# Redesigning a Minibinder Against FadM, Change by Change

The target is the long-chain acyl-CoA thioesterase FadM from Bacillales.

Target sequence: MNHITELQTRYCESDALGHINSVSYFIYLEQARVNFILDSKIISNIKDWPFVLASIRCDLKRQIYINDFLLIKSFISEINQSSFKLEHEIYNKDSHELLAVGSVVIVHFNFDEQKSVVLSSDMRKKLKEFKK

Starting binder sequence: SLVEEWAKEQGYELLEEKRKRLPTDKPNGEAWRFEVEVFSKRLVSIIDILLSFYNFLAARGYELGIKSAEQINNYEPKSPFAIAPMIIEIIPN

Computed backbone of the complex, before any changes:
Amino acid sequence: MNHITELQTRYCESDALGHINSVSYFIYLEQARVNFILDSKIISNIKDWPFVLASIRCDLKRQIYINDFLLIKSFISEINQSSFKLEHEIYNKDSHELLAVGSVVIVHFNFDEQKSVVLSSDMRKKLKEFKK
Amino acid sequence: SLVEEWAKEQGYELLEEKRKRLPTDKPNGEAWRFEVEVFSKRLVSIIDILLSFYNFLAARGYELGIKSAEQINNYEPKSPFAIAPMIIEIIPN
């Protein structure tokens, strides 16, 4: 199953030259991550967020400009016992150019015990629908 | 180093810094790869880390461009203040 986040860049995210600030790329990845998790239905309530990030990486390949429309594809590359790896590809919606690639390792986590928790069979089934 | 000063301003304990100059096609620019290990008393996102470094450099007259950045955290320790190894590539414009 394919997951897509669409967003338009904002003027406040740009520098004086009309380029989107490099830090904003990570903000776009965060939005795509949140959208994916909510849309995958692996949690019932955003206020009960049971995840921590073990890692996050972004490779910035091309400039993003103000007034660009972005299309962010998200998919699962790995599902482990207590974690999964979420991949993101940011495209310019109009030109179809690849602008950035992101990768996140997300750990199912109990904050009270400060320990990882195995992914439930229901979570694993739902995540597998987005695995490539 | 600028990374040491930045870490001190943010209240991070800098445990290790490695840096390597990288090739760049910008005639007046310098590109660097930083591998930074810090301890923080609180969980910090990569967004907070990068934004604070961007603002730190801007206050000192540097322009920051990022080609790639990575944050690796160890959440398995029983404290939310676990050491967070960071790998940051910084390429000035």

Every structure and every binding effect described here is inferred by computation; none has been observed in an experiment.

## I66R/Q71L

Against the reference, which is for now the starting design, I66R/Q71L is predicted to make a far poorer binder. Both residues sit on the binder's strand 3. In the reference, I66 rests against the target's S22 and bonds to it through its backbone, while Q71 pairs backbone to backbone with the target's I56. With both changes in place, the model finds no bound arrangement it can trust, so the new contacts cannot be read. Arginine puts a charge where a greasy side chain was, which may be part of the trouble, but the two changes are not separated. The reference stays.

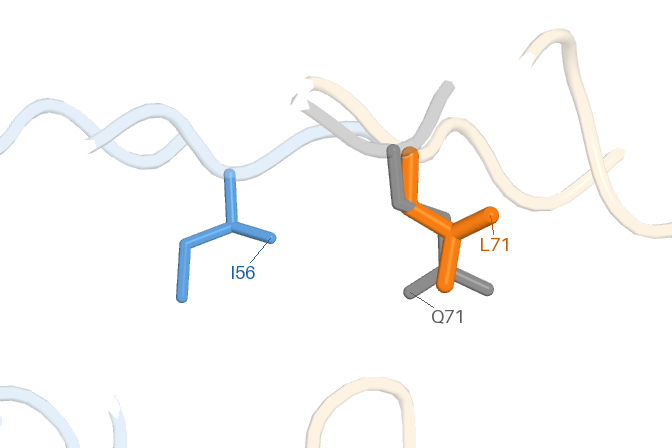
Q71L on the binder, near the target's I56, with the old side chain in gray, the new one in orange and target residues in blue. The close-ups each come from a single predicted structure, whose polar contacts are dashed; the text follows the consensus of the predictions, so the two can differ.

## Y54R

Here Y54R is examined. Predicted binding to the target is greatly diminished by it. Y54 lies on the binder's helix 2, where its ring leans on the target's N21. Arginine trades that aromatic ring for a long, flexible, charged chain, and the model no longer settles on a reliable pose. Losing the ring's contact with N21 is a plausible cause, though without a dependable pose it remains a guess. The reference is unchanged.

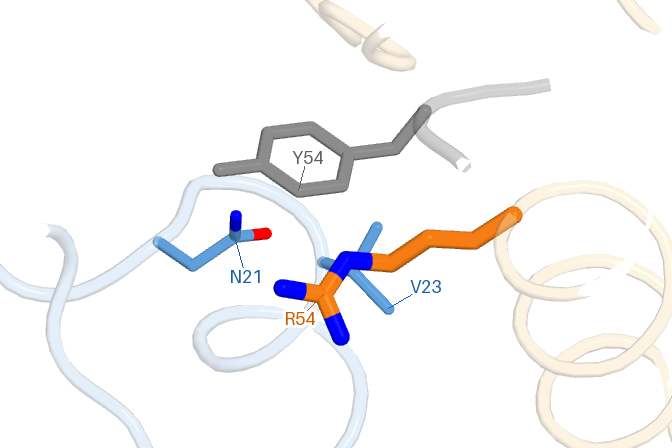
Y54R on the binder, with the target's N21 and V23.

## K67R

Predicted binding with K67R improves greatly. Residue 67 is on strand 3, and its backbone pairs with the backbone of the target's L60 both before and after the change. Lysine and arginine are both positively charged, so the character of the position is kept. The one recorded gain is next door, where the binder's I66 now also touches the target's V23. That extra greasy contact may help, but it seems too small to explain so large an effect. K67R is carried forward into the new reference.

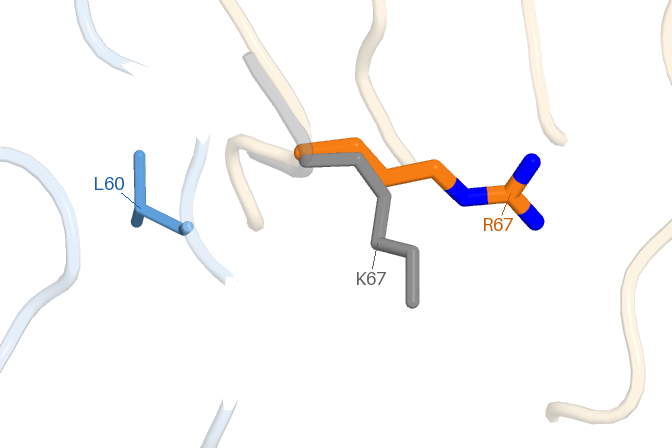
K67R on the binder, beside the target's L60.

## E63Y/E76A

The variant E63Y/E76A is computed to be strongly affinity-lowering. E63, on strand 3, sits close to the target's D15, and two negative charges should repel, so removing one looks reasonable on paper. E76, in a loop, lies against the target's F109, and its side chain hydrogen-bonds to the backbone of S116. Alanine is too short and nonpolar to make that bond, which may matter here. No trustworthy pose emerges, and the pair cannot be untangled. The reference stays.

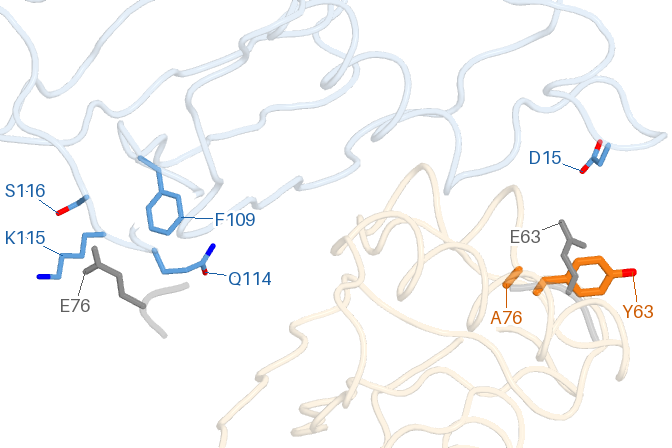
E63Y and E76A laid onto the earlier design's pose, with the target's D15, F109, Q114, K115 and S116.

## L50W/L64V

Against the reference, L50W/L64V is predicted to bind far more weakly. L50 is on helix 2 and nestles against the target's V23 and F26. L64, on strand 3, only grazes S22. Tryptophan is much bulkier than leucine and may not fit the space between helix and target, whereas L64V is a modest trim at the margin. The model gives no dependable pose, so this reading is tentative and the two changes share the result. The reference is kept.

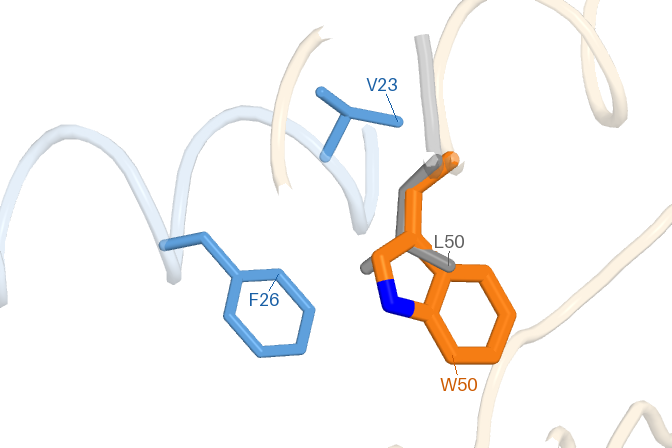
L50W on the binder, with the target's V23 and F26.

## N73L

Here N73L is examined on its own. Predicted binding is greatly diminished by it. N73 is on strand 3, where its side chain hydrogen-bonds to the backbone of the target's L53 and its own backbone pairs with that of A54. Leucine is similar in size but nonpolar, so it cannot make the side-chain bond. That loss is a likely contributor, although the model offers no reliable pose to confirm it. The reference stays.

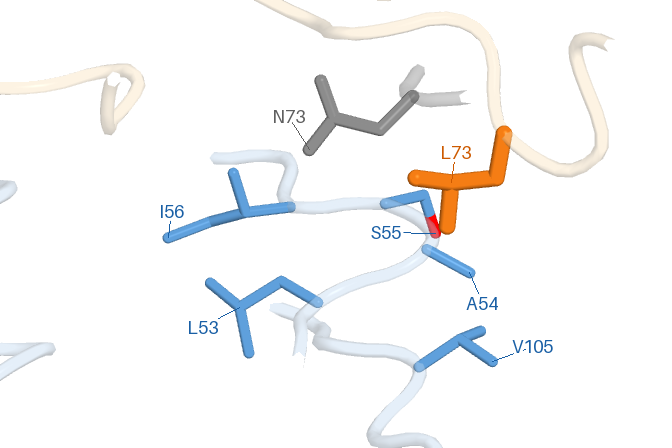
N73L laid onto the earlier design's pose, with the target's L53, A54, S55, I56 and V105.

## I46V/E76A

Predicted binding with I46V/E76A worsens sharply. I46, on helix 2, fills space against the target's F26 and I56; valine keeps the greasy character but is one carbon shorter. E76A again removes the side chain that bonds to the backbone of S116 and touches F109. Less contact at either site could weaken the interface, but no confident arrangement is found, and neither change can be singled out. The reference is unchanged.

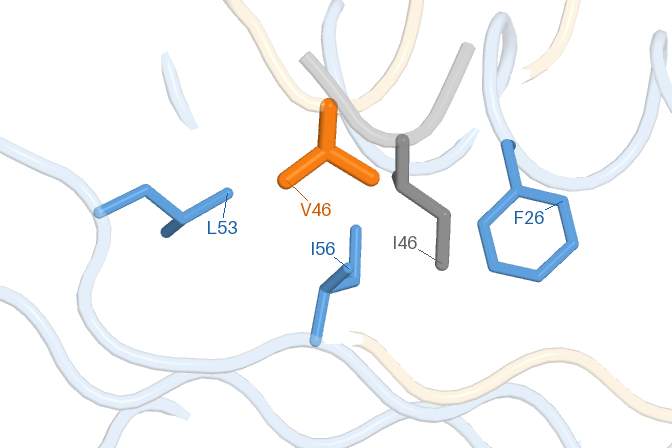
I46V on the binder, with the target's F26, L53 and I56.

## I47Y

The variant I47Y is computed to be affinity-lowering, by a plain margin. I47 is on helix 2 and touches the target's F26, I27 and E30. This time the model does give a readable pose: Y47 keeps I27 and picks up V23, but lets go of F26 and E30. The larger, partly polar tyrosine probably suits this greasy patch less well than compact isoleucine. The reference stays.

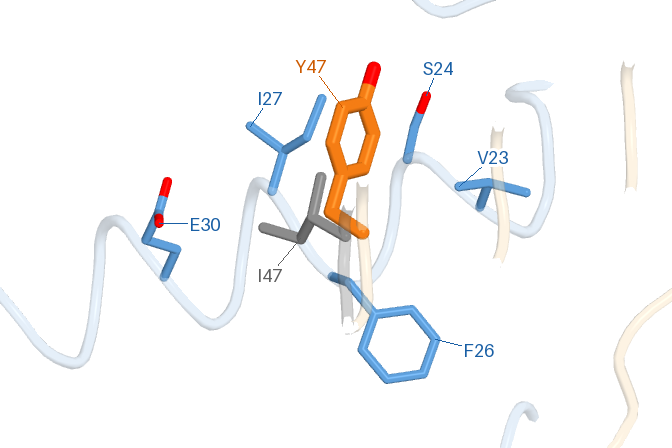
I47Y on the binder, with the target's V23, S24, F26, I27 and E30.

## Y54R/G65D

Against the reference, Y54R/G65D is predicted to make a better binder. Y54 touches N21 and hydrogen-bonds to it; R54 gives up that bond but lies against both N21 and V23. On strand 3, G65 skims S22, and D65 reaches only lightly toward S22 and Q63. Elsewhere, the binder's N73 loses its side-chain bond to the backbone of L53. The longer arginine's broader contact may outweigh these losses. Y54R failed alone in the starting design, so its success here may depend on G65D, on K67R already being present, or on both. Both changes are carried forward.

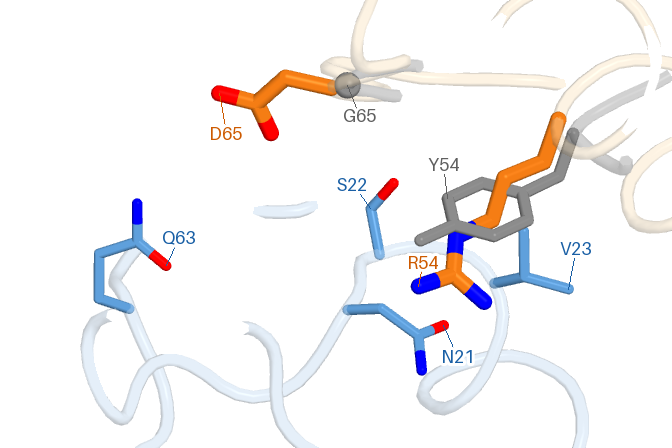
Y54R and G65D on the binder, with the target's N21, S22, V23 and Q63.

## R54Y/S68K

Here R54Y/S68K is examined. Predicted binding is greatly diminished by the pair. R54Y restores the original tyrosine, which now only skims N21 and V23. S68, on strand 3, bonds through its side chain to the backbone of C58 and to D59; K68 still lies against D59 but makes neither bond. Lysine's positive charge might be expected to suit acidic D59, yet it does not appear to make up for the lost contacts. N73 regains its bond to the backbone of L53, which is evidently not enough. The changes are not separated, and the reference stays.

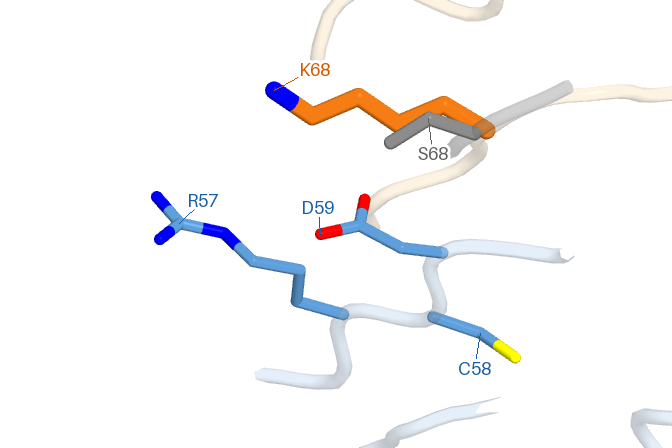
S68K on the binder, with the target's R57, C58 and D59.

## P80G

Predicted binding with P80G improves. Residue 80 is on the binder's strand 4 and has no steady contact with the target in either form, so any benefit must be indirect. Three contacts appear elsewhere: L43 touches V52, N73 bonds to the backbone of L53, and E76 lies against K115. Glycine is smaller and more flexible than proline, which may let the binder settle more closely, though the contacts do not show how. P80G joins the reference.

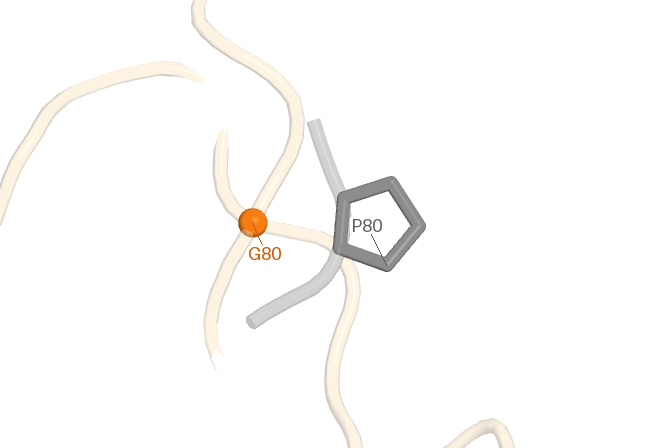
P80G on the binder, with no target residue close enough to be drawn.

## N73L in the updated reference

The variant N73L, now tried alongside K67R, Y54R, G65D and P80G, is computed to be strongly affinity-lowering. The pose is readable: L73 keeps its backbone pairing with A54 but loses the side-chain bond to the backbone of L53. Nearby, Y75 lets go of A54 and V107, and R54 exchanges its contact with V23 for a hydrogen bond to N21. The missing polar bond at residue 73 is the simplest explanation. The reference stays.

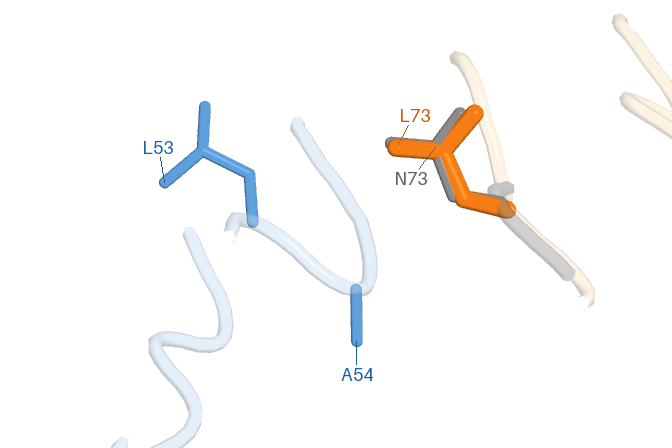
N73L on the binder, with the target's L53 and A54.

## K20E/N73L

Against the reference, K20E/N73L is predicted to bind less well. K20, on strand 1, has no steady contact with the target, and neither does E20. L73 now rests against L53 and A54 and keeps its backbone pairing, but its side-chain bond is gone. L43 also loses V52, and E76 loses both K115 and its bond to the backbone of S116. Leucine's greasy contact seems a poor substitute for asparagine's hydrogen bond, though K20E may also play a part. The reference is kept.

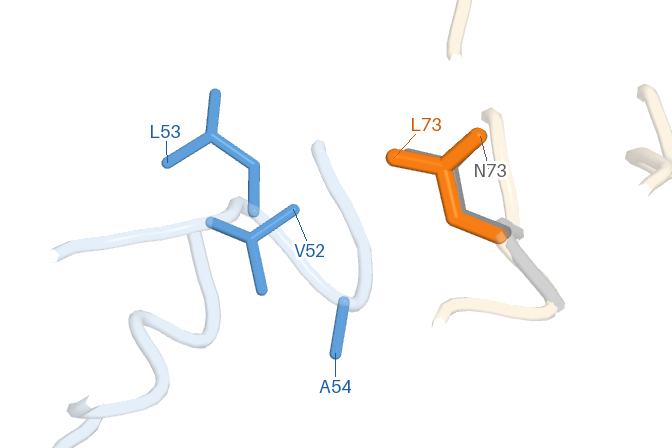
N73L on the binder, from the design that also carries K20E, with the target's V52, L53 and A54.

## W32F

Here W32F is examined. Predicted binding is diminished by it. W32 is on strand 2, away from the target, and neither tryptophan nor phenylalanine makes a steady contact there. Phenylalanine is aromatic but smaller, so the change may loosen the binder's own packing; the interface contacts do not explain the result. The reference stays.

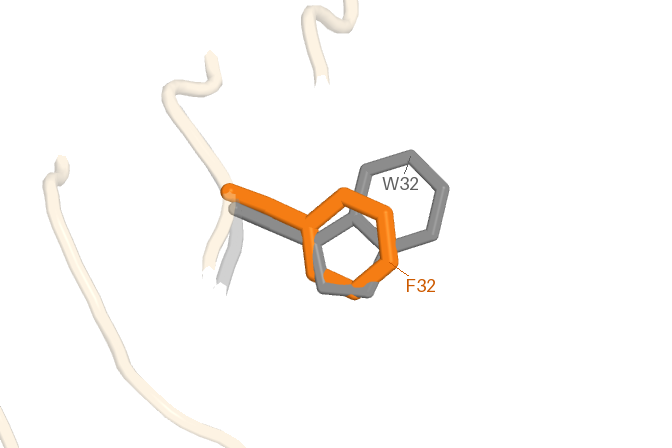
W32F on the binder, with no target residue close enough to be drawn.

## Q71L/N73L

Predicted binding with Q71L/N73L holds about level. L71 keeps its backbone pairing with I56 and adds side-chain contact with it, while L73 loses its bond to the backbone of L53. Around them, I46 swaps F26 for L53, L43 loses V52, I47 loses E30, E63 presses against D15, and L64 gains a backbone bond to S22. The new greasy contact at I56 may offset the polar loss at residue 73. With no gain, the reference is unchanged.

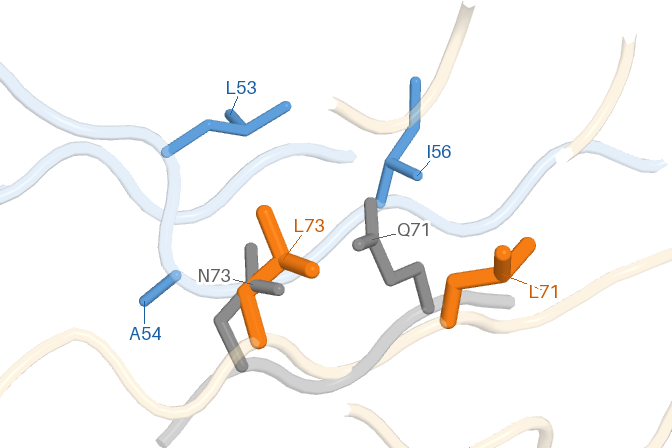
Q71L and N73L on the binder, with the target's L53, A54 and I56.

## R67K

The variant R67K is computed to be roughly affinity-preserving. It returns residue 67 to its original lysine, and the backbone pairing with L60 survives; only I66's contact with L60 is lost. Since both side chains carry a positive charge, the similarity is reasonable. The large benefit first seen with K67R therefore seems to depend on the surrounding design. The reference keeps R67.

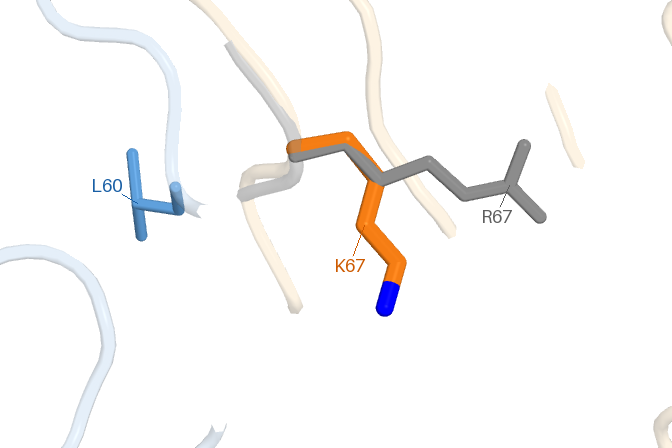
R67K on the binder, beside the target's L60.

## L51E/I91T

Against the reference, L51E/I91T is predicted to leave binding about the same. L51, on helix 2, rests against V23, and the charged E51 only brushes it. I91, on strand 4, has no steady target contact before or after. The contact at L51 may simply be a minor one, though an opposing effect from I91T cannot be excluded. Neither change is adopted.

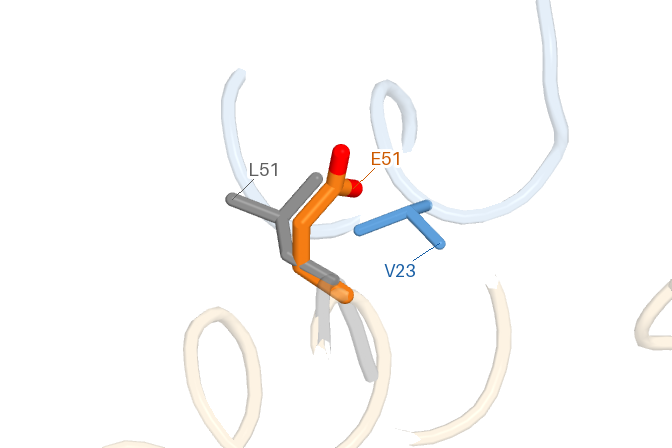
L51E on the binder, beside the target's V23.

## The final design

The best design overall carries K67R, Y54R, G65D and P80G, and is predicted to bind far better than the starting binder.

Final binder sequence: SLVEEWAKEQGYELLEEKRKRLPTDKPNGEAWRFEVEVFSKRLVSIIDILLSFRNFLAARGYELDIRSAEQINNYEPKSGFAIAPMIIEIIPN

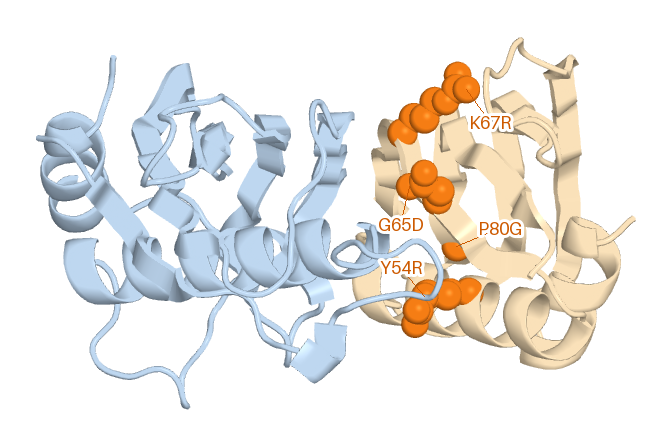
The whole final complex, with the target in pale blue, the binder in pale orange and the side chains that differ from the start as orange spheres.

## What this target wants from a binder

The predictions favor a greasy helix 2 set against the target's V23, F26, I27 and I56. I46, I47 and L50 carry this patch. Compact aliphatic side chains look best: I47Y is worse by itself, while I46V and L50W appear only in poor pairs. L51 seems more forgiving, since glutamate is tolerated there alongside I91T. At residue 54, arginine is favored in the final setting, but not in the starting design.

Strand 3 supplies the backbone pairing, along L60, C58, I56 and A54. Residue 73 needs a side chain that can hydrogen-bond to the backbone of L53. Leucine there is harmful alone and harmless only beside Q71L. Residue 67 accepts lysine or arginine in the final setting. Keeping I66 greasy and S68 small and polar is prudent, although I66R and S68K were each tried only with a partner. E70, never varied, forms a salt bridge with R57 that is worth keeping.

In the loop, E76 is best left able to bond to the backbone of S116; both designs with E76A do badly, but each has a second change. E63 sits uneasily near D15, and whether replacing it helps remains open. Finally, residues away from the target still count: the predictions favor glycine at 80 and tryptophan at 32, for reasons the contacts do not reveal.